Designing a minibinder against a DUF6881 protein

The target, a DUF6881 domain-containing protein from Pseudomonadota: MNFIRVNWKHDLPSEPTTIYSEVDDSGWELRKVEVFANGAMGYASKLKSAGGTGLSKEPLPSLNEIAIDPQFDPVVISPDDFERIWKTAAS

The starting design, a 90-residue minibinder: DDEDIEEFEELYEEFVELAEEFEEKEFDDIEELEEILNEANELFDELMEIKRKLIKTSGEVPPESSFVHFLYNRLYNKIEDKIERVEEEQ

Co-folded model of the target and the binder:
Amino acid sequence: MNFIRVNWKHDLPSEPTTIYSEVDDSGWELRKVEVFANGAMGYASKLKSAGGTGLSKEPLPSLNEIAIDPQFDPVVISPDDFERIWKTAAS
Amino acid sequence: DDEDIEEFEELYEEFVELAEEFEEKEFDDIEELEEILNEANELFDELMEIKRKLIKTSGEVPPESSFVHFLYNRLYNKIEDKIERVEEEQ
Repeated sequence: MNFIRVNWKHDLPSEPTTIYSEVDDSGWELRKVEVFANGAMGYASKLKSAGGTGLSKEPLPSLNEIAIDPQFDPVVISPDDFERIWKTAAS
Repeated sequence: DDEDIEEFEELYEEFVELAEEFEEKEFDDIEELEEILNEANELFDELMEIKRKLIKTSGEVPPESSFVHFLYNRLYNKIEDKIERVEEEQ
């Protein structure tokens, strides 16, 4: 079980600028929060979702693979950091 | 090899164009939306097949492959949400 934050550097108004993912050992997303430039948030789990956010249909690439592309800045975060943003988005 | 990398880049450009077309045009016909979704799925599957081949044969990962993943996931969910909204309006 890993918790990941991906910062996504772009000028696209309809795409998130930060993506938080809880992933299993095989890379499948279990929960996700998407944060947009205006502060709006979407979230997804297997039980509920909002804001247009959905769990990936494919496993998340490894952090090393994501980091090859300079528009992305992936980091491992703590479970507590993820829960904080999850409670903010899903409340 | 170089030929697989070139094919990946060509399909990548087609995929990005499709995503841009979806964002630029208004689609309110379910058949059109399903056609766009099928094309996105086909392009994504081809891109991932080439990526797996490159990893297996040379250990290379195309630098755009993660962007394809995130863009596909966003595009897929946007198209599915649009289909659902159109169906609710009927």

The site centres on a hydrophobic patch formed by target V6, W8, I19, L60, I66 and F72. Around it lie the target's acidic E15, E34 and E65 and a loop running from G52 to P61. The binder lays its third helix across this surface, with F67 and F70 on the patch, H69, N73, Y76 and N77 along the loop, and R74 and K78 beside target E15. Binder K51, in the second helix, and S65, in the third, meet target E65.

All structures and outcomes here come from computational predictions of the interface, not from measurements. Each variant mutates the working design, the best binder so far, which is initially the starting design.

With S65R/N73R/R74K, predicted affinity decreases sharply. The model cannot place this variant reliably, so its new contacts are unknown. Binder R74 normally forms salt bridges with target E15 and E34 and a hydrogen bond to the target's S14 backbone. Lysine may be unable to reproduce that network, though either new arginine could also be responsible.

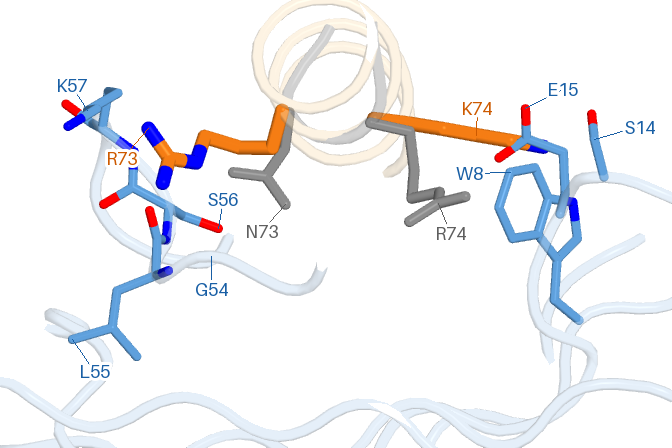
N73R/R74K overlaid on the earlier pose near target S14, E15 and S56, with old side chains gray, new ones orange and target residues blue. Here and below, any dashes link polar atoms that lie close in one sampled model; the discussion ignores those that don't recur across predictions.

S65D/D81S makes predicted binding much weaker. Binder position 81 only grazes target G52 either way, but D65 replaces a hydrogen bond to target E65 with a neighbouring negative charge, and binder K51 loses its salt bridge there. Repulsion between the carboxylates is a plausible cause.

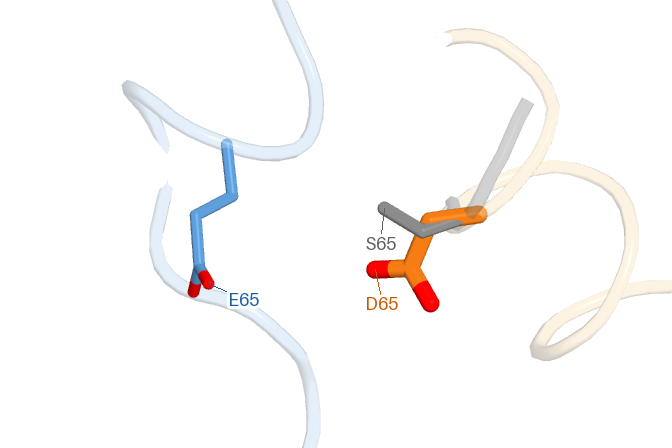
S65D beside target E65.

K51R/H69N is far less likely to bind, by the model. No dependable pose emerges. Arginine keeps the charge at position 51, whereas asparagine removes the ring that lies against target E58, L60 and P61, so lost packing is one possibility.

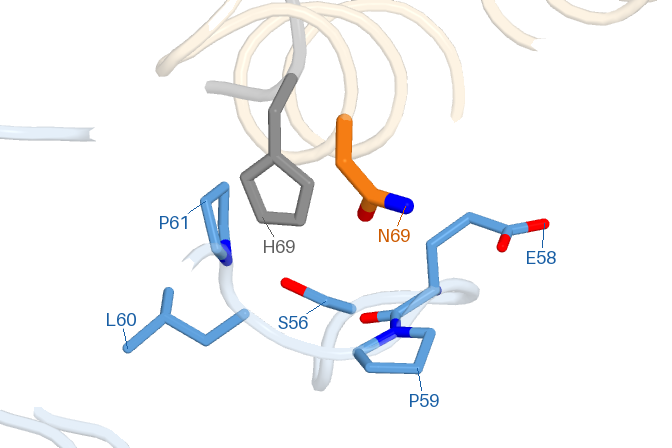
H69N overlaid on the earlier pose near target E58, L60 and P61.

Predicted affinity decreases with E23L/K78L. In the binder's first helix, L23 removes an acid close to target E15. However, L78 gives up the lysine's salt bridge to that residue and its hydrogen bond to target S14. Both leucines make only glancing contact, and probably offer this polar edge little in return.

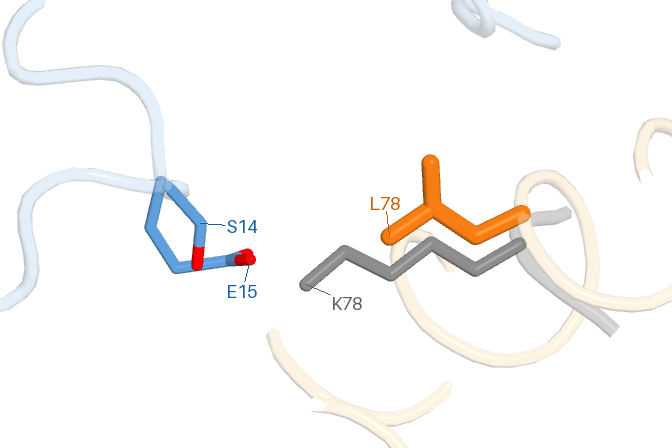
K78L beside target S14 and E15.

For K51H/S65K, predicted binding is much weaker. Both mutations replace partners of target E65, and the binder's placement becomes uncertain. A lysine near a glutamate looks attractive, but a salt bridge also needs suitable distance and direction, which position 65 may not provide.

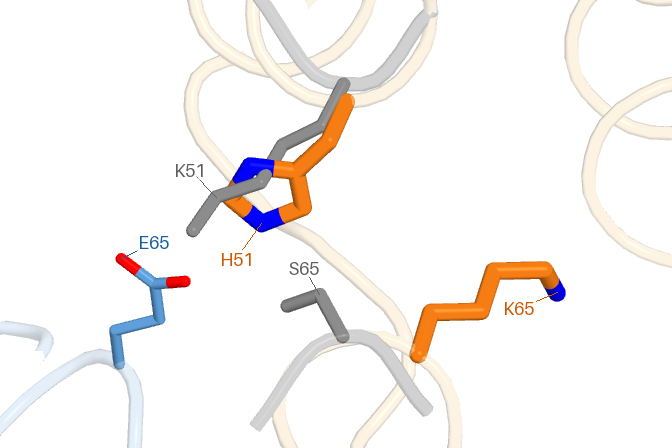
K51H/S65K overlaid on the earlier pose beside target E65.

F70L/N73S/R74A greatly decreases predicted affinity. The binder shifts to a different pose, with S73 at target D69 and A74 at target P61. Where binder F70 spans the hydrophobic patch, L70 reaches only target F72. Removing the ring and the arginine's salt bridges together probably leaves too little to hold the helix in register.

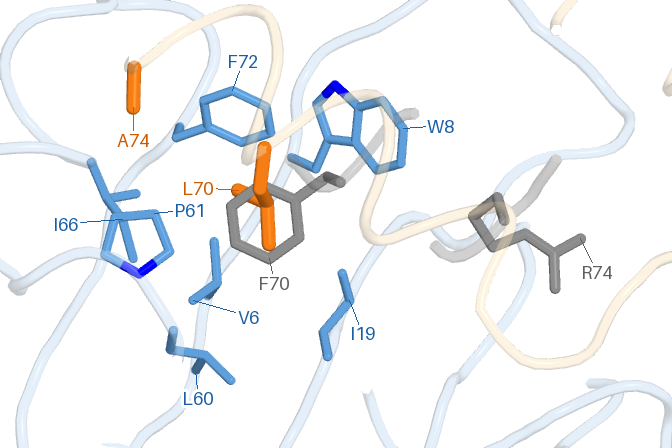
F70L/R74A with target W8, I19, P61 and F72.

E23R/Y76W leaves predicted affinity about the same, and is not kept. Binder R23 turns a like-charge pairing with target E15 into a salt bridge, and W76 rests against target K57 as tyrosine does. Meanwhile, binder F70 loses touch with target W8 and L60, so gains and losses may cancel.

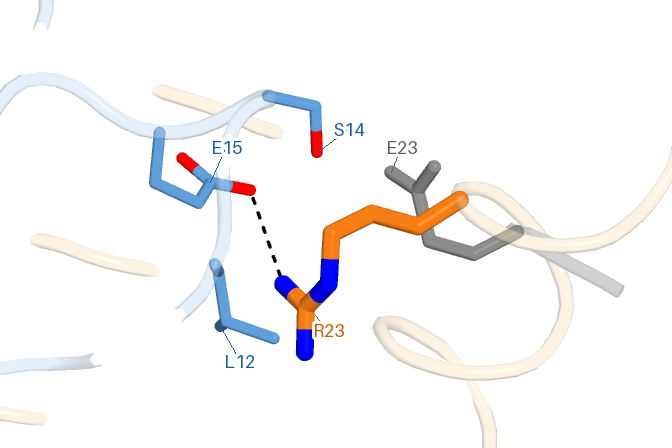
E23R near target L12, S14 and E15.

Predicted binding is weaker with H69Q/Y76H. Binder Q69 gains a hydrogen bond to the backbone of target P59 and stays against P61, but no longer covers target E58 and L60. Binder H76 still meets target K57. The new bond apparently does not make up for the reduced aromatic surface along the loop.

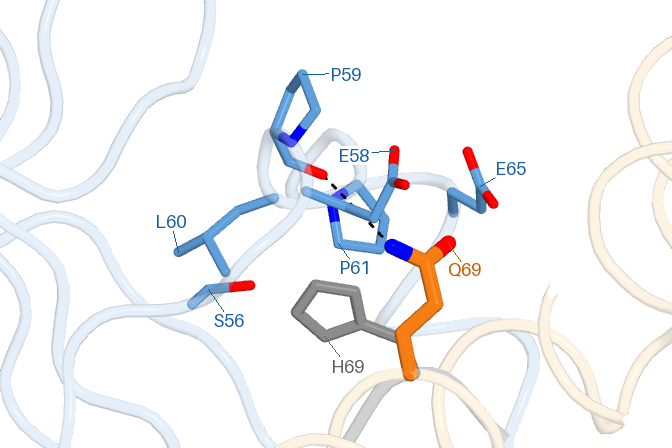
H69Q beside target E58, P59, L60 and P61.

By the model, K51Q/F70N/D81Q is much less likely to bind. Its pose is too uncertain to interpret. Chemistry points to F70N, which offers the hydrophobic patch a small polar amide in place of a ring, although the other mutations may contribute.

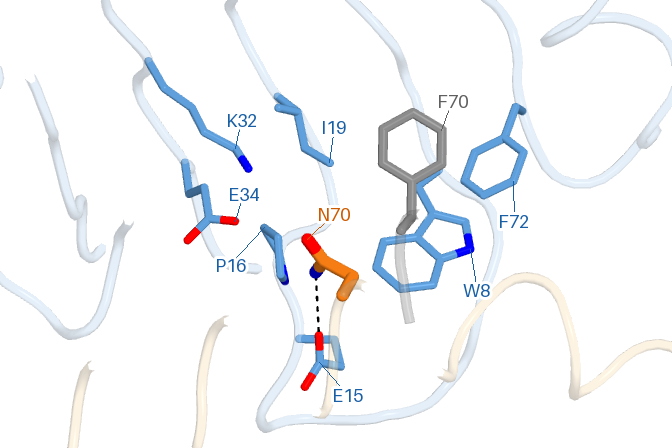
F70N with target W8, P16, I19 and F72.

K51Y/S65F decreases predicted affinity. Binder Y51 hydrogen-bonds to target E65, while F65 trades serine's bond to that glutamate for contact with target P61. Farther along, binder F70 loses target L60, and binder K78 loses its bond to target S14. The added bulk may disturb how the helix sits.

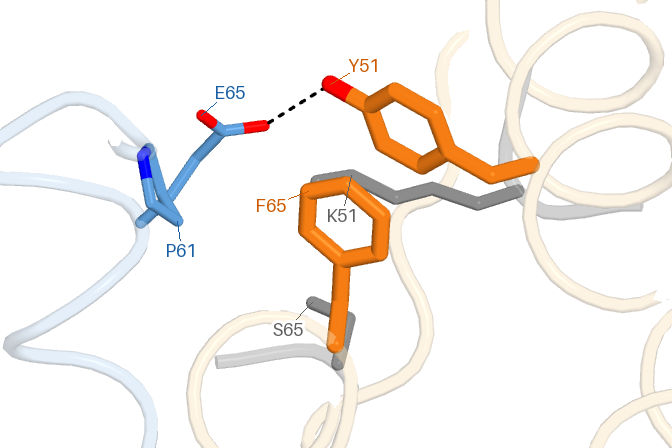
K51Y/S65F near target P61 and E65.

With R74Y/Y76F/K78R, predicted binding becomes far weaker. The model settles on no trustworthy arrangement. Y76F and K78R are fairly conservative, so suspicion falls on R74Y, since a neutral tyrosine cannot form salt bridges with target E15 and E34.

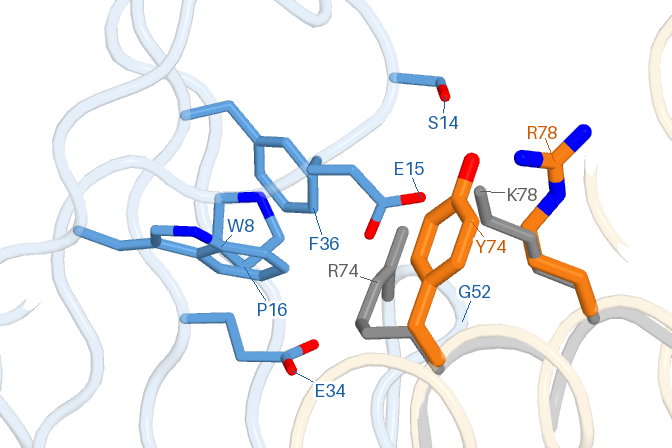
R74Y/K78R overlaid on the earlier pose near target S14, E15, E34 and F36.

With S66A/H69W/D81N, predicted affinity increases, and this variant becomes the working design. Binder W69 keeps the histidine's contacts, extends to target S56 and P59, and hydrogen-bonds to the P59 backbone. Its indole thus supplies both a broad surface and the kind of bond glutamine makes here. Binder N81 bonds to the backbone of target G52, while binder N73 and N77 gain backbone bonds to target K57 and G54. Binder A66 loses serine's bond to the target's E65 backbone but stays against target I66 and F72. A closer fit along the loop probably explains the gain, though no mutation can be credited alone.

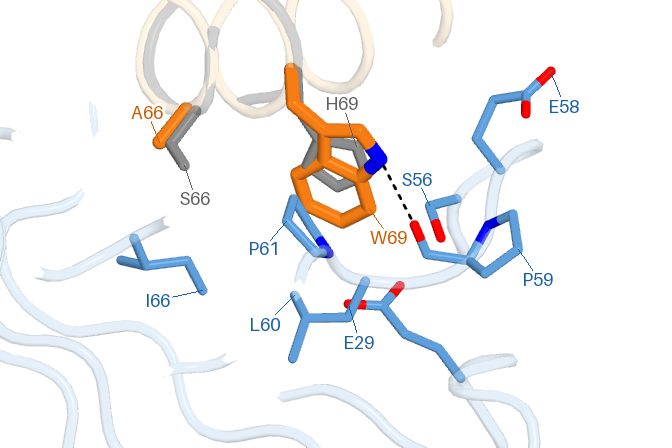
H69W/S66A with target S56, E58, P59, P61 and I66.

K51Y/F67M/F70L sharply decreases predicted affinity relative to this new working design. Binder L70 retains target W8 and F72 but loses V6, I19, L60 and I66, and binder M67 loses target Q71. Binder Y51 exchanges the salt bridge with target E65 for a hydrogen bond. A poorly filled hydrophobic patch seems the likeliest cause.

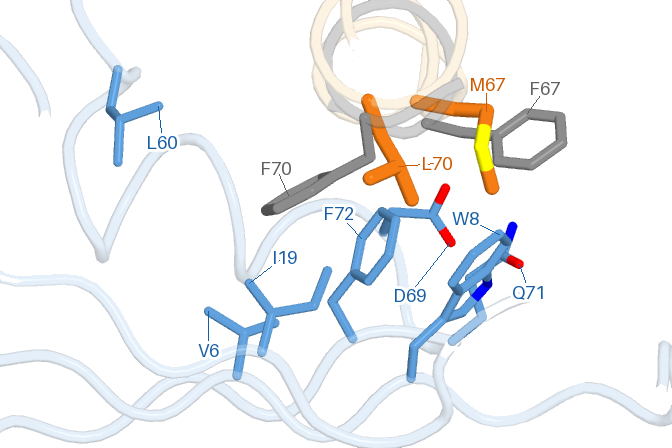
F70L/F67M with target V6, W8, I19, Q71 and F72.

Predicted binding is far weaker for F70L/N77L/N81H. There is no reliable pose to inspect. Besides shrinking the side chain on the patch, the variant removes the amides that bond to the backbone of target G54 and G52, and either loss could matter.

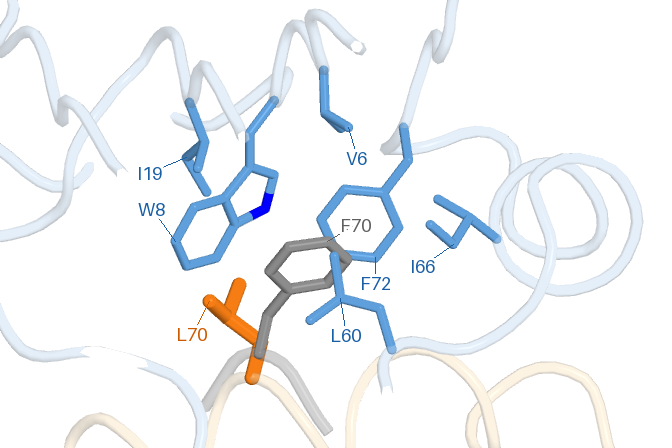
F70L with target V6, W8, I19, L60, I66 and F72.

E23R/F70W/L71I makes the design much less likely to bind, by the model. Binder R23 only brushes the target loop around S14, and binder I71 gains contact with target W8. Although larger than phenylalanine, W70 loses target L60 and I66, and binder R74 slips off target F36. The patch appears to need a particular shape as well as hydrophobic bulk.

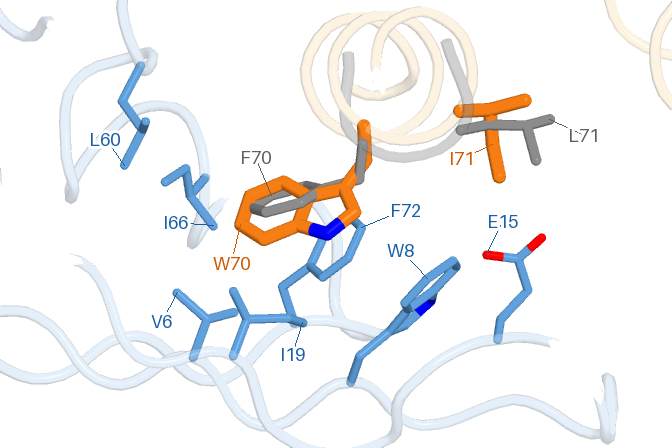
F70W/L71I with target V6, W8, I19, L60 and I66.

N73T/R74L brings a large decrease in predicted affinity. The binder's position is unresolved, so contacts cannot explain the result. Still, leucine leaves target E15 and E34 without the arginine's charge, consistent with the poor showing of the other variants that replace binder R74.

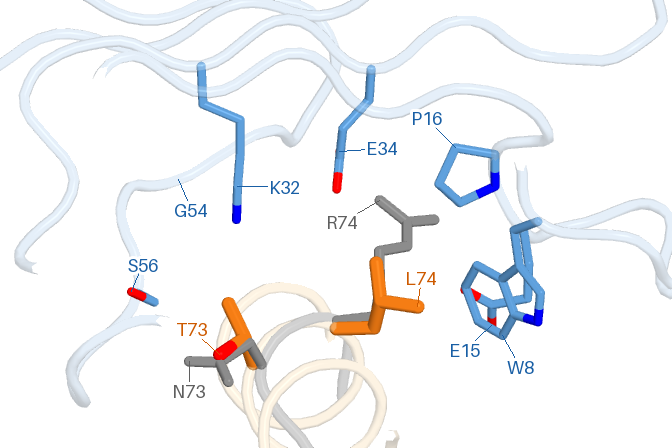
R74L/N73T overlaid on the earlier pose near target E15, E34 and S56.

L71M/N73Q gives stronger predicted binding, and both mutations join the working design. Where binder L71 hardly reaches target E15, the flexible methionine lies against both target W8 and E15. Binder Q73 keeps asparagine's contact with target S56 and its bond to the K57 backbone. The added packing may account for the gain, but it is not tested alone, and binder A66, F67 and F70 each give up some contact.

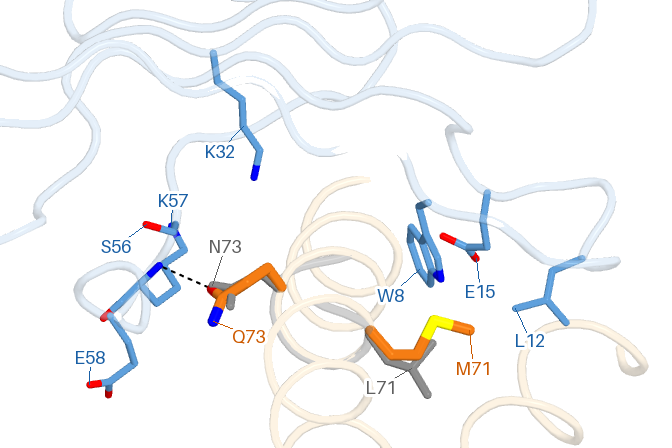
N73Q/L71M with target W8, E15, S56 and K57.

K51A/N77W is more likely to bind, by the model, and is carried forward. Binder W77 lies across target G54 and K57, and its backbone hydrogen bond goes to target L55 instead of G54. Binder A51 makes no lasting contact, and binder S65 also lets go of target E65. Those polar links therefore seem dispensable here, perhaps because another indole on the loop more than compensates.

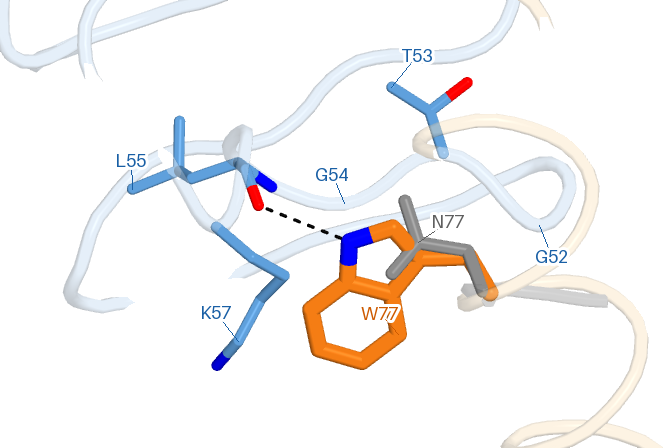
N77W beside target G54, L55 and K57.

Predicted affinity decreases steeply with M71L/Y76D. Binder L71 loses target W8. Binder D76 and E80 gain salt bridges to target K57, but binder W77 loses its contact with that lysine, and binder N81 its bond to target G52. The new charge pairs apparently cannot replace the lost packing and backbone bonding.

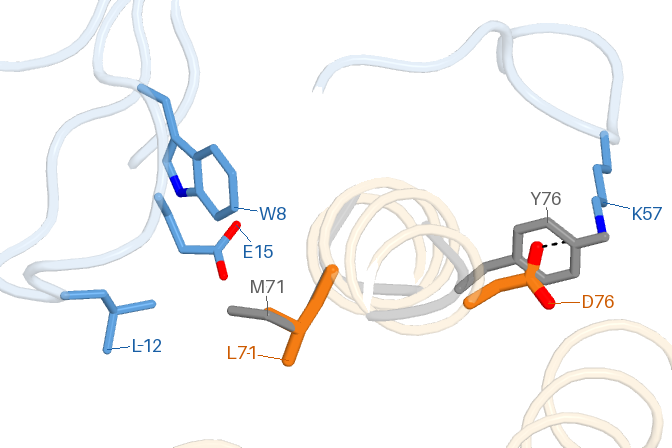
M71L/Y76D with target W8, E15 and K57.

The best design overall carries K51A/S66A/H69W/L71M/N73Q/N77W/D81N, and its predicted binding is much stronger than the starting design's, with a confidently modelled interface.

Its sequence: DDEDIEEFEELYEEFVELAEEFEEKEFDDIEELEEILNEANELFDELMEIARKLIKTSGEVPPESAFVWFMYQRLYWKIENKIERVEEEQ

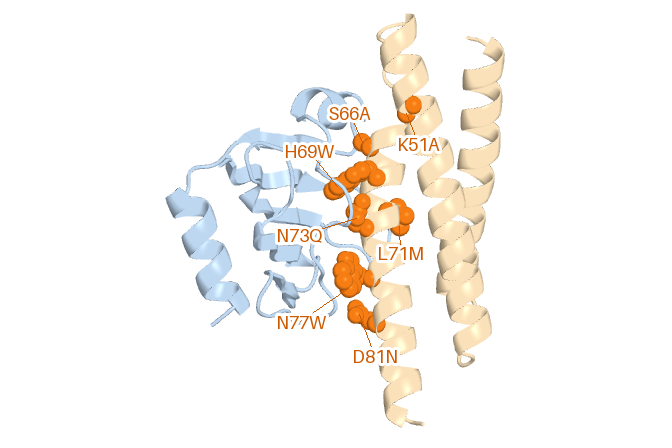
The final complex, with the target pale blue, the binder pale orange and side chains that differ from the start as orange spheres.

Against this target, the predictions favor a helix anchored by F70 on the hydrophobic patch and R74 at target E15 and E34. Every variant replacing either anchor has far weaker predicted binding, although each also carries other mutations. Binder A66, F67 and M71 supply nonpolar contact around that core. Along the target loop, the predictions favor side chains that cover surface or hydrogen-bond to exposed backbone, ideally both: tryptophans at binder positions 69 and 77, amides at 73 and 81, and an aromatic ring at 76. Binder K78 suits the polar edge at target S14 and E15.

The predictions argue against leucine, asparagine or tryptophan at binder position 70, against even lysine at 74, and against charged or bulky residues at 65. Extra salt bridges at the rim bring no clear predicted benefit, so the model favors preserving the anchors and improving the fit around the patch and along the loop.